Student: What surface does this nanobody cover on its target, a WXG100 family type VII secretion target from Brachybacterium?

The target sequence is MAFKGMNPEEGREVAQGVTEAGSQILELIDGVTQLVNSVEWVGPDYDAYRDEWNSFLSGPVAELVNGLEAKGKELTQHAEEQDVTSNQG

The starting nanobody is QVQLVESGGGLVQAGGSLRLSCAASGSIFRLYANGWYRQAPGKQRELVATISSSGTTDYADSVKGRFTISRDNAKNTVYLQMNSLKPEDTAVYYCRHAPFVWSDYGAYWGQGTQVTVSS

Modelled complex:
């Protein structure tokens, strides 16, 4: 069969890579977040730092996670579409 | 490690409502996707509803318009509001907590809560 569109196996392999990378990023971020929450530091300067850390999580980190979710979903959907098209014969 | 505890199940008459809760441990709850799945006796576990880390929701066709998934990031809790319940909704309901909706990599599952809908 002539190749058109995406090879479903390769698409799923890339989607798996996105999943693994995203999960590892979140594990590292969780580790650092636990350190930020546990540091022996009291007062308004710490409160401000913790608030800024939380903004970092809800802004740039959340945007990265959302982007990885969207890209992985696109690859998975394209792979499924290729499988369905191949079976319509 | 993340631990998940479901609650809110029980026995209800057809047409009734229940609200399921799933409390999660963890420091970055809001960065995860959440979902509800269910398994009736002798059947495979099936997707009911998902909510992504960005808040995008999706539902199985059999529950659209009747069930609503939501979450409260401040309480590390995801909810399933189930209205207009039918006997075919009878199942053990499981919450799922994972980095991404479309993948089981890094996923955590709760122990389940029984929902029984009598006619």
């Amino acid at each position: 069969m002539a190749f058109k569109g995406m090879n479903p196996e390769e698409g799923r392999e890339v989607a798996q890579g996105v999943t693994e990378a995203g999960s590892q990023i979140l594990e590292l971020i969780d580790g650092v977040t636990q350190l930020v929450n546990s540091v022996e530091w009291v007062g308004p300067d710490y409160d401000a730092y913790r608030d800024e850390w939380n903004s970092f999580l809800s802004g740039p980190v959340a945007e990265l996670v959302n982007g990885l979710e969207a890209k992985g979903k696109e690859l998975t959907q394209h792979a499924e579409e290729q499988d369905v098209t191949s079976n319509q014969g | 490690q993340v631990q998940l505890v479901e609650s809110g199940g029980g026995l209800v008459q057809a047409g009734g409502s229940l609200r399921l809760s799933c409390a999660a441990s963890g420091s970055i709850f809001r960065l995860y996707a959440n979902g509800w799945y269910r398994q009736a006796p002798g059947k495979q576990r099936e997707l009911v509803a998902t909510i992504s880390s960005s808040g995008t929701t999706d539902y199985a066709d059999s529950v659209k318009g009747r069930f609503t998934i939501s979450r409260d990031n401040a309480k590390n809790t995801v909810y399933l509001q189930m209205n207009s319940l039918k006997p075919e909704d009878t199942a053990v309901y499981y919450c799922r907590h994972a980095p991404f909706v479309w993948s089981d990599y890094g996923a955590y599952w709760g122990q389940g809560t029984q929902v029984t809908v009598s006619s």

Tutor: It covers two helical stretches, roughly Thr19 to Thr33 and Leu57 to Thr76, where hydrophobic side chains lie among polar and acidic ones. All structures and binding effects here are computed predictions and may be mistaken. Numbering is sequential along each chain, with no antibody scheme. Each step alters the template, the best nanobody so far.

Student: We begin with W102R, in CDR3. What does the tryptophan touch?

Tutor: Trp102 lies against the target's Ala15, Val18, Thr19, Glu69, Gly72 and Lys73, and hydrogen-bonds to the Glu69 backbone. The predicted effect is negative, with no reliable placement of the binder. Arginine probably cannot replace a broad ring spanning both helices.

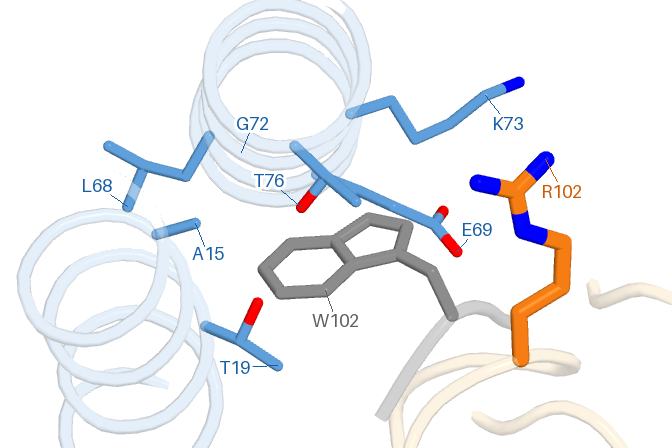
W102R near the target's Thr19, Glu69 and Lys73, with the old side chain gray, the new one orange and target residues blue. In every panel, a dashed line is a polar contact in that particular model; the description keeps to bonds found in a majority of the models.

Student: What about I28L/S53R?

Tutor: Ile28 in CDR1 rests on the target's Leu26, Asp30 and Thr33, while Ser53 in CDR2 hydrogen-bonds to its Asn66. The pair has a negative predicted effect and leaves the pose uncertain. Either altered branching or arginine's bulk could be responsible.

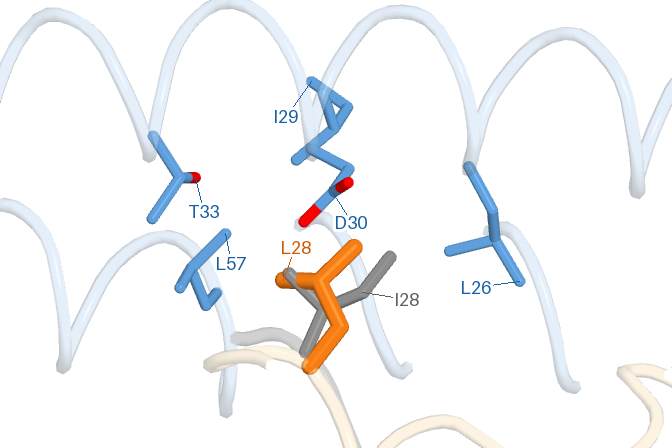
I28L beside the target's Leu26, Asp30 and Thr33.

Student: Val101 leans on the target's Glu69. What happens with V101A?

Tutor: The predicted effect is neutral, so the template stays. Alanine only grazes Glu69, and the binder's Trp102 loses contact with the target's Val18 and Lys73. Valine's extra carbons seem dispensable.

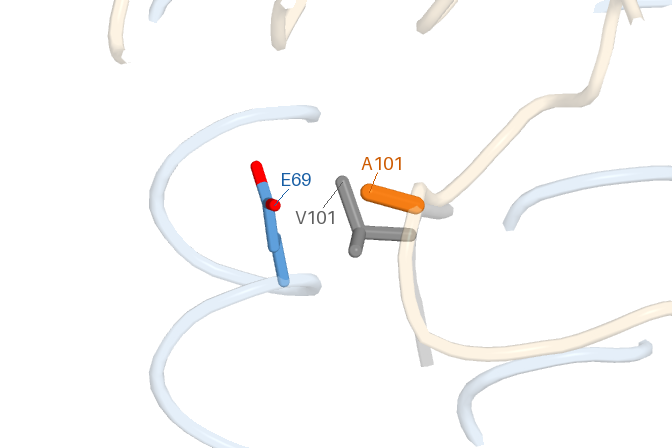
V101A beside the target's Glu69.

Student: And V101W, at that same contact with Glu69?

Tutor: Here the predicted effect is negative, and no dependable pose emerges. Since alanine is tolerated, I suspect there is too little room for tryptophan.

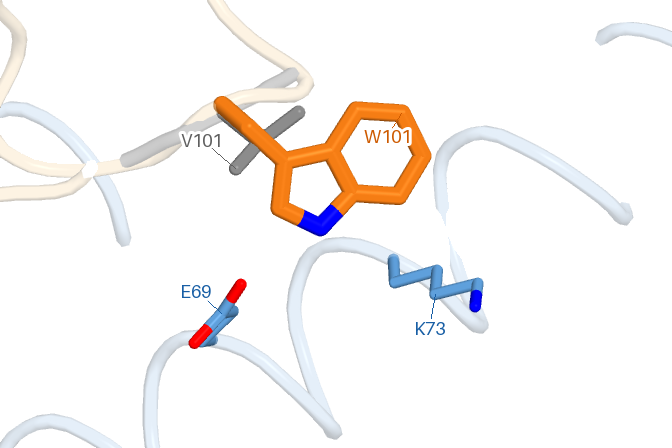
V101W near the target's Glu69 and Lys73.

Student: Next comes R30G/V101A/W102Y.

Tutor: Arg30 touches the target's Ser58, Val101 its Glu69, and Trp102 both helices. The predicted effect is strongly positive, and this becomes the template. Gly30 makes no lasting contact and Ala101 skims Glu69. Tyr102 hydrogen-bonds to the target's Thr19 and lies against Glu69, Gly72 and Lys73, while the binder's Ser103 loses its bond to Thr19. In CDR1, Ser27 gains backbone-mediated hydrogen bonds with the target's Asp30, and Ile28 reaches its Ile29. V101A alone was neutral, so tyrosine's hydroxyl, glycine's flexibility or the combination may explain the gain.

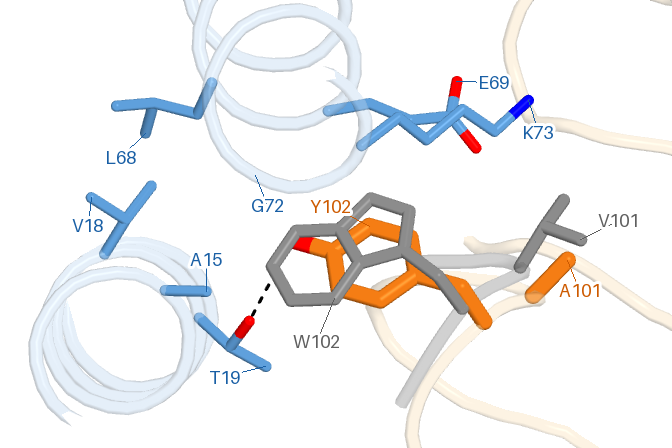
W102Y and V101A near the target's Thr19, Glu69, Gly72 and Lys73.

Student: Ser103 now only brushes the target's Thr19. How does S103H fare?

Tutor: Its predicted effect is strongly negative. Histidine settles against Thr19, but the binder's Tyr102 loses its hydrogen bond there, and Phe100 loses the target's Leu68. The added ring apparently unsettles more useful neighboring contacts.

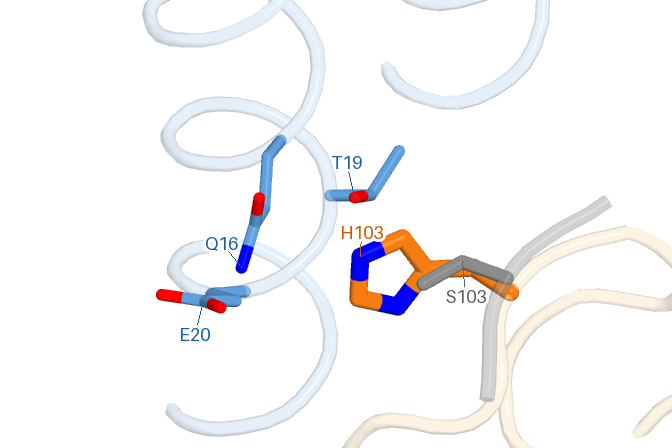
S103H near the target's Gln16, Thr19 and Glu20.

Student: What does Y32R/N34Y do?

Tutor: Tyr32 rests against the target's Leu26, and Asn34 has no consistent partner. Together the substitutions have a positive predicted effect, and both enter the template. Arg32 forms a salt bridge with the target's Asp30, while Tyr34 remains out of steady contact. The binder's Ala101 gains a backbone hydrogen bond to Glu69, although Ser27 loses its backbone-mediated bonds and Ile28 leaves Leu26. Charge pairing is a plausible reason, but Tyr34 could help indirectly.

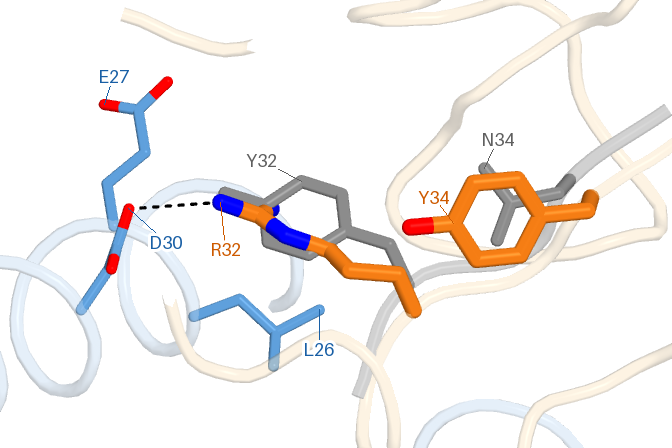
Y32R and N34Y, with the target's Leu26, Glu27 and Asp30.

Student: Then I28T/Y105G?

Tutor: Ile28 contacts the target's Asp30 and Thr33, and Tyr105 covers its Thr19, Glu20 and Ser23. The prediction is a strongly negative effect. Thr28 hydrogen-bonds to Asp30 through side chain and backbone, but Gly105 hardly reaches Thr19. The binder also loses Ser27's bond to Asp30 and Tyr102's packing against Thr19. Removing a whole ring may outweigh the new bonds, though threonine could share the blame.

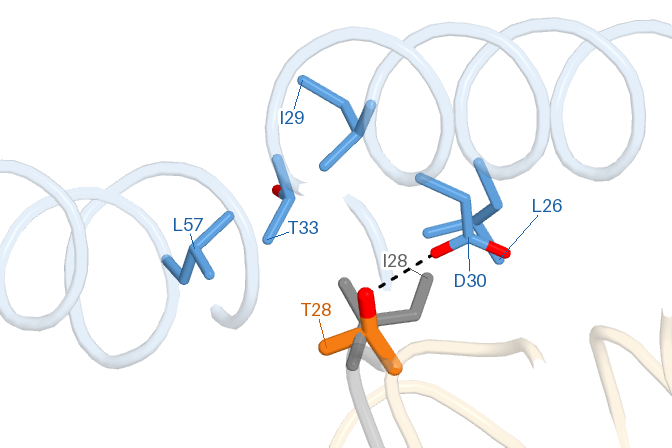
I28T beside the target's Ile29, Asp30 and Thr33.

Student: R32Y/Y102W restores two starting residues. What do they replace?

Tutor: Arg32 pairs with the target's Asp30, and Tyr102 hydrogen-bonds to its Thr19 while touching Glu69, Gly72 and Lys73. The effect is predicted to be negative. Tyr32 touches Leu26 and hydrogen-bonds to Asp30, without the charge pairing. Trp102 keeps the second helix but loses Thr19, and the binder's Ala101 loses its backbone bond. These polar interactions seem valuable, though their shares cannot be separated.

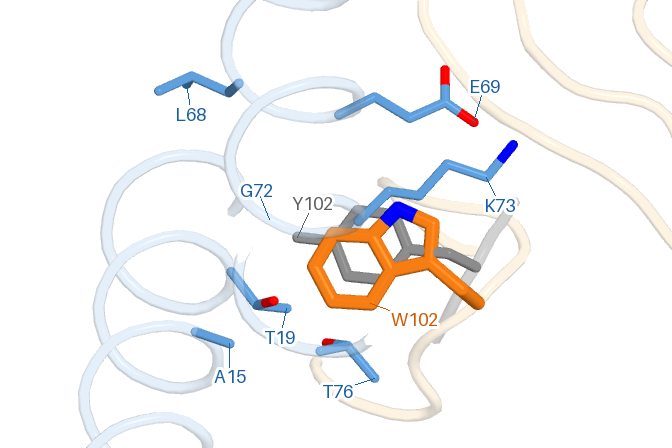
Y102W near the target's Thr19, Glu69, Gly72 and Lys73.

Student: How about S54F/A101E?

Tutor: Ser54 just reaches the target's Asn66, and the Ala101 backbone bonds to its Glu69. A strongly negative effect is predicted, with no trustworthy pose. Glu101 might be repelled by Glu69, and phenylalanine might fit poorly beside Asn66.

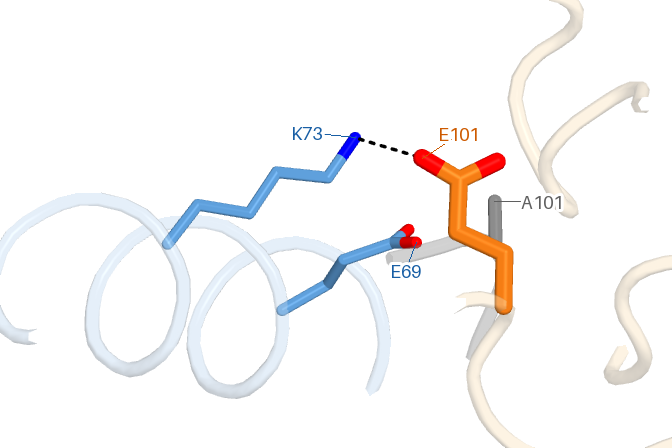
A101E near the target's Glu69 and Lys73.

Student: Leu31 sits against the target's Val61 and Ala62. What follows from L31R?

Tutor: The predicted effect is strongly negative, and the binder has no convincing placement. This patch is hydrophobic, so arginine would probably bury a charge without a partner.

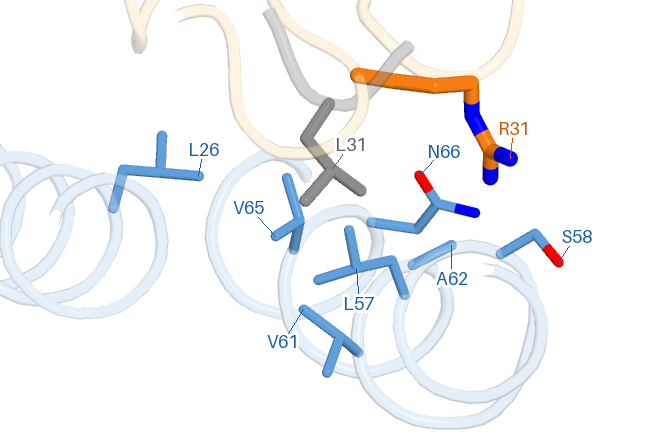
L31R laid onto the earlier design's pose, near the target's Leu57, Val61, Ala62 and Val65.

Student: Ser52 makes glancing contact with the target's Glu69. What about S52T?

Tutor: This has a positive predicted effect and joins the template. Thr52 nestles against Glu69, and the binder's Tyr102 gains a backbone hydrogen bond to that residue. Ser54 takes over from Ser53 in bonding to the target's Asn66. The added methyl probably fills a small gap and adjusts how CDR2 sits.

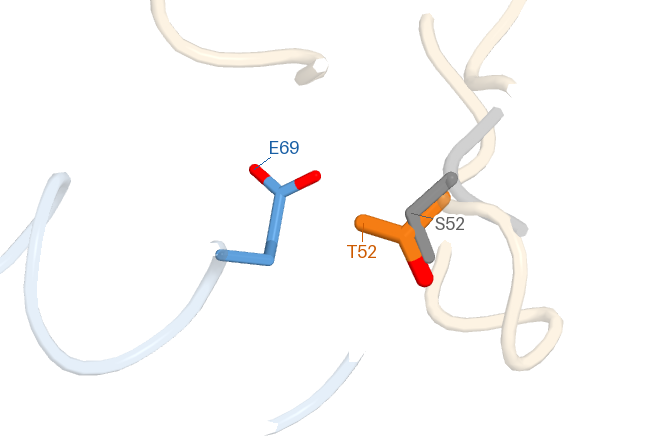
S52T beside the target's Glu69.

Student: And I28H, where isoleucine touches the target's Ile29, Asp30 and Thr33?

Tutor: The predicted effect is neutral, and the template keeps isoleucine. Histidine makes only faint contact with the target's Asp30 and Leu57, suggesting that close packing here is not essential.

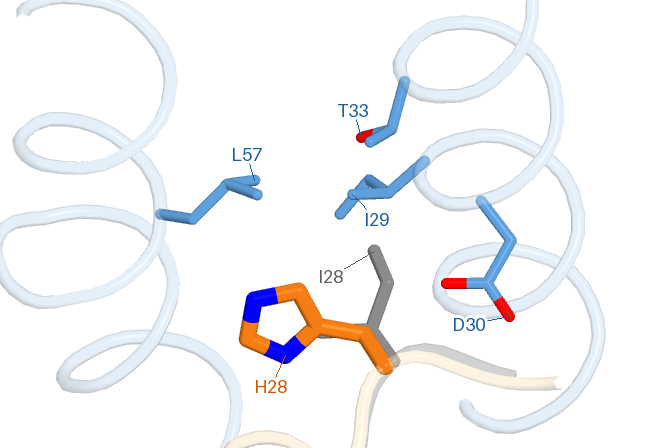
I28H near the target's Ile29, Asp30, Thr33 and Leu57.

Student: What happens with T52D/S103H/Y105R?

Tutor: Thr52 meets the target's Glu69, Ser103 grazes its Thr19, and Tyr105 spans Thr19, Glu20 and Ser23. For this trio the predicted effect is strongly negative, and the pose is unresolved. S103H was already unfavorable alone. Placing aspartate beside Glu69 and removing the tyrosine ring may add to the cost.

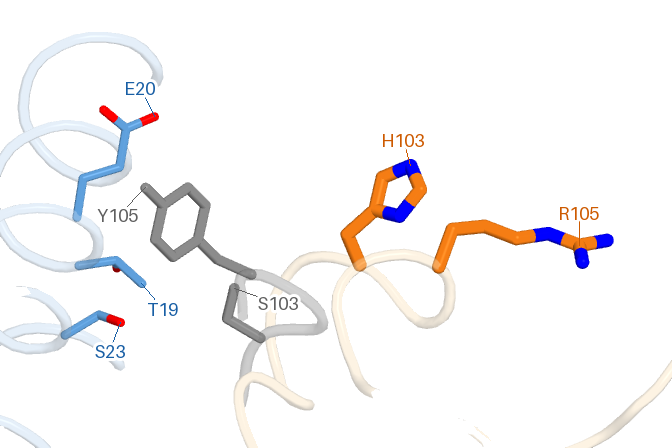
Y105R and S103H laid onto the earlier design's pose, near the target's Thr19, Glu20 and Ser23.

Student: Now S54T/P99F/F100W.

Tutor: Ser54 bonds to the target's Asn66, Pro99 touches its Ser23, and Phe100 fits against Gly22, Leu68 and Glu69. The predicted effect comes out strongly negative, without a credible pose. Glycine's missing side chain presumably leaves a hollow for Phe100, which tryptophan might overfill. Losing proline could also reshape CDR3, but no single cause is isolated.

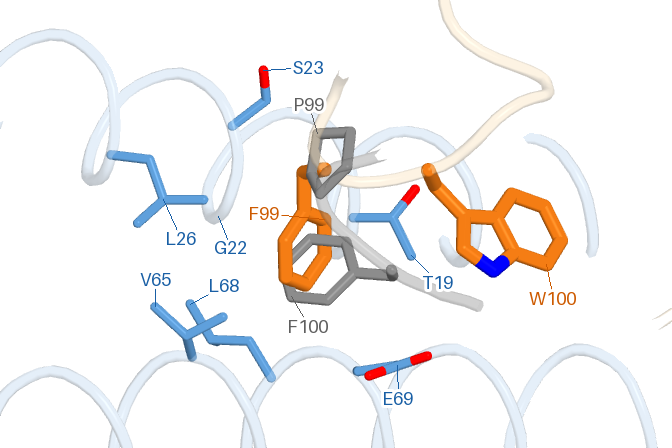
F100W and P99F near the target's Gly22, Ser23, Leu68 and Glu69.

Student: What of R32K/S53N/S54R?

Tutor: Arg32 touches the target's Leu26 and pairs with its Asp30, Ser53 skims Val65, and Ser54 bonds to Asn66. Their replacement has a strongly negative predicted effect. The binder adopts another pose, in which Lys32 still touches Leu26 but pairs with Glu69, Arg54 pairs with Glu20 and Glu27, and Asn53 has no regular partner. The new salt bridges apparently cannot compensate for the original fit.

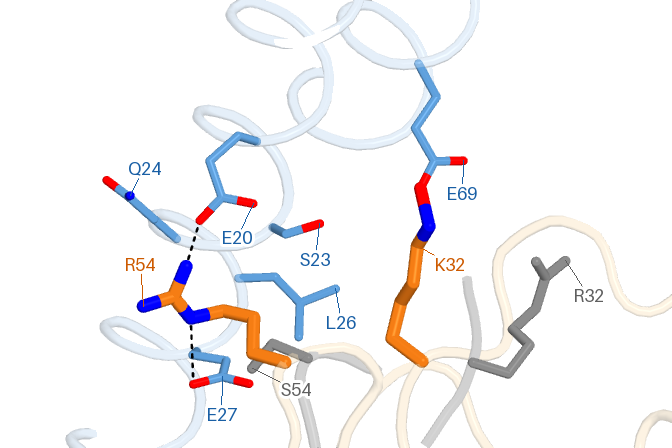
S54R and R32K, with the old binder laid onto the new pose, near the target's Glu20, Glu27 and Glu69.

Student: And Y102Q/Y105H?

Tutor: Both tyrosines contact the target's Thr19, with Tyr102 extending to Glu69, Gly72 and Lys73, and Tyr105 to Glu20 and Ser23. The predicted effect is strongly negative, and no pose is well supported. Glutamine and histidine can hydrogen-bond, but likely offer too little flat, nonpolar surface.

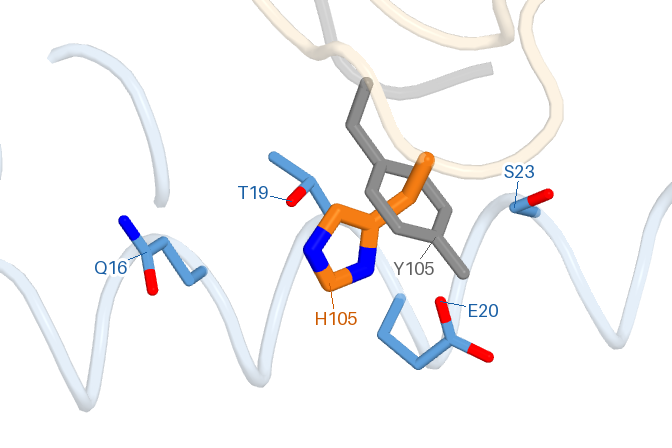
Y105H near the target's Thr19, Glu20 and Ser23.

Student: How does R32K/S103V turn out?

Tutor: Arg32 holds the target's Leu26 and Asp30, while Ser103 lightly touches its Thr19. The predictions give a strongly negative effect and no settled pose. Lysine keeps the charge but lacks arginine's reach and flat bonding group, and branched valine may crowd CDR3. Either could matter.

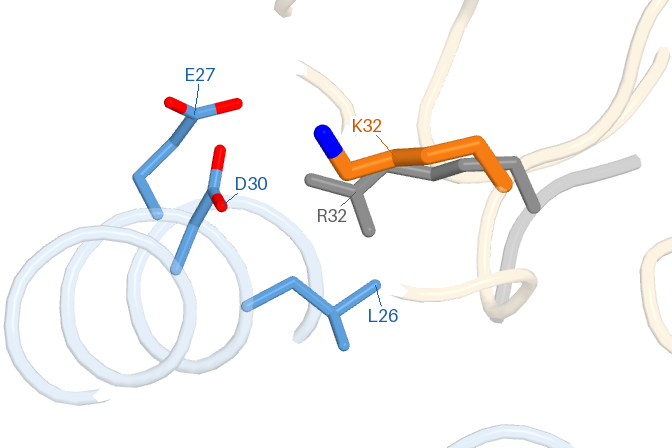
R32K near the target's Leu26, Glu27 and Asp30.

Student: What about S54F alone, replacing the serine that touches and hydrogen-bonds to the target's Asn66?

Tutor: The predicted effect is negative. Phe54 lies against the target's Ala62 and Val65 instead, and that hydrophobic contact seemingly does not repay the lost interaction with Asn66.

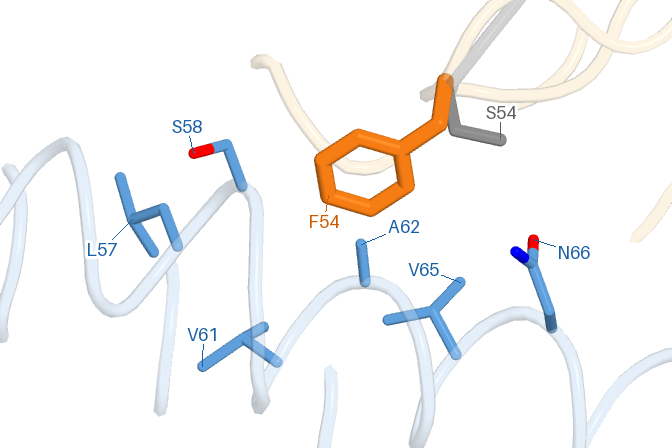
S54F, with the old binder laid onto the new pose, near the target's Ala62, Val65 and Asn66.

Student: Which design is best overall?

Tutor: The template carrying R30G/Y32R/N34Y/S52T/V101A/W102Y. Its predicted effect relative to the start is strongly positive, and its interface is modelled with confidence.

Its sequence is QVQLVESGGGLVQAGGSLRLSCAASGSIFGLRAYGWYRQAPGKQRELVATITSSGTTDYADSVKGRFTISRDNAKNTVYLQMNSLKPEDTAVYYCRHAPFAYSDYGAYWGQGTQVTVSS

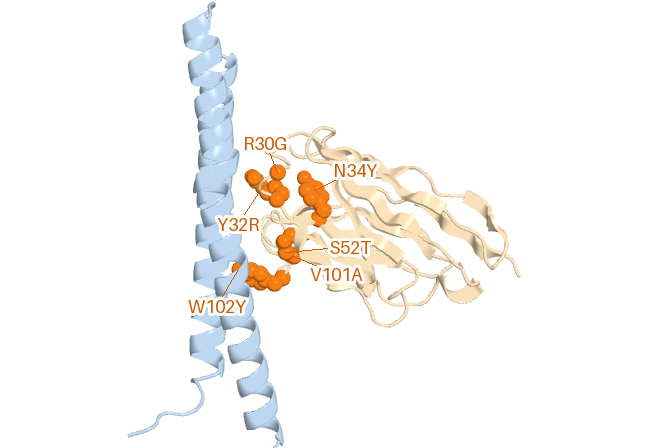
The whole final complex, with the target pale blue, the binder pale orange and side chains that differ from the start as orange spheres.

Student: So what does this target want from a binder?

Tutor: The predictions favor a CDR3 that lays aromatic rings across both helices: Tyr102 linking the target's Thr19 to Glu69, Gly72 and Lys73, Phe100 against its Gly22 and Leu68, and Tyr105 over its Thr19, Glu20 and Ser23. Between the rings they favor compact residues, namely Pro99, Ala101 and Ser103.

In CDR1 they favor hydrophobic Leu31 against the target's Val61, Ala62 and Val65, and Arg32 paired with its Asp30, while position 28 tolerates histidine as well as isoleucine. In CDR2 they favor small hydroxyl residues, with Thr52 against the target's Glu69 and Ser54 bonded to its Asn66.

They disfavor arginine at binder positions 31 and 102, and bulky rings at 54, 101 and 103. Acids facing the target's Glu69, lysine at 32 and replacements for Pro99, Phe100 or Tyr105 also look risky, although that evidence comes only from combined substitutions.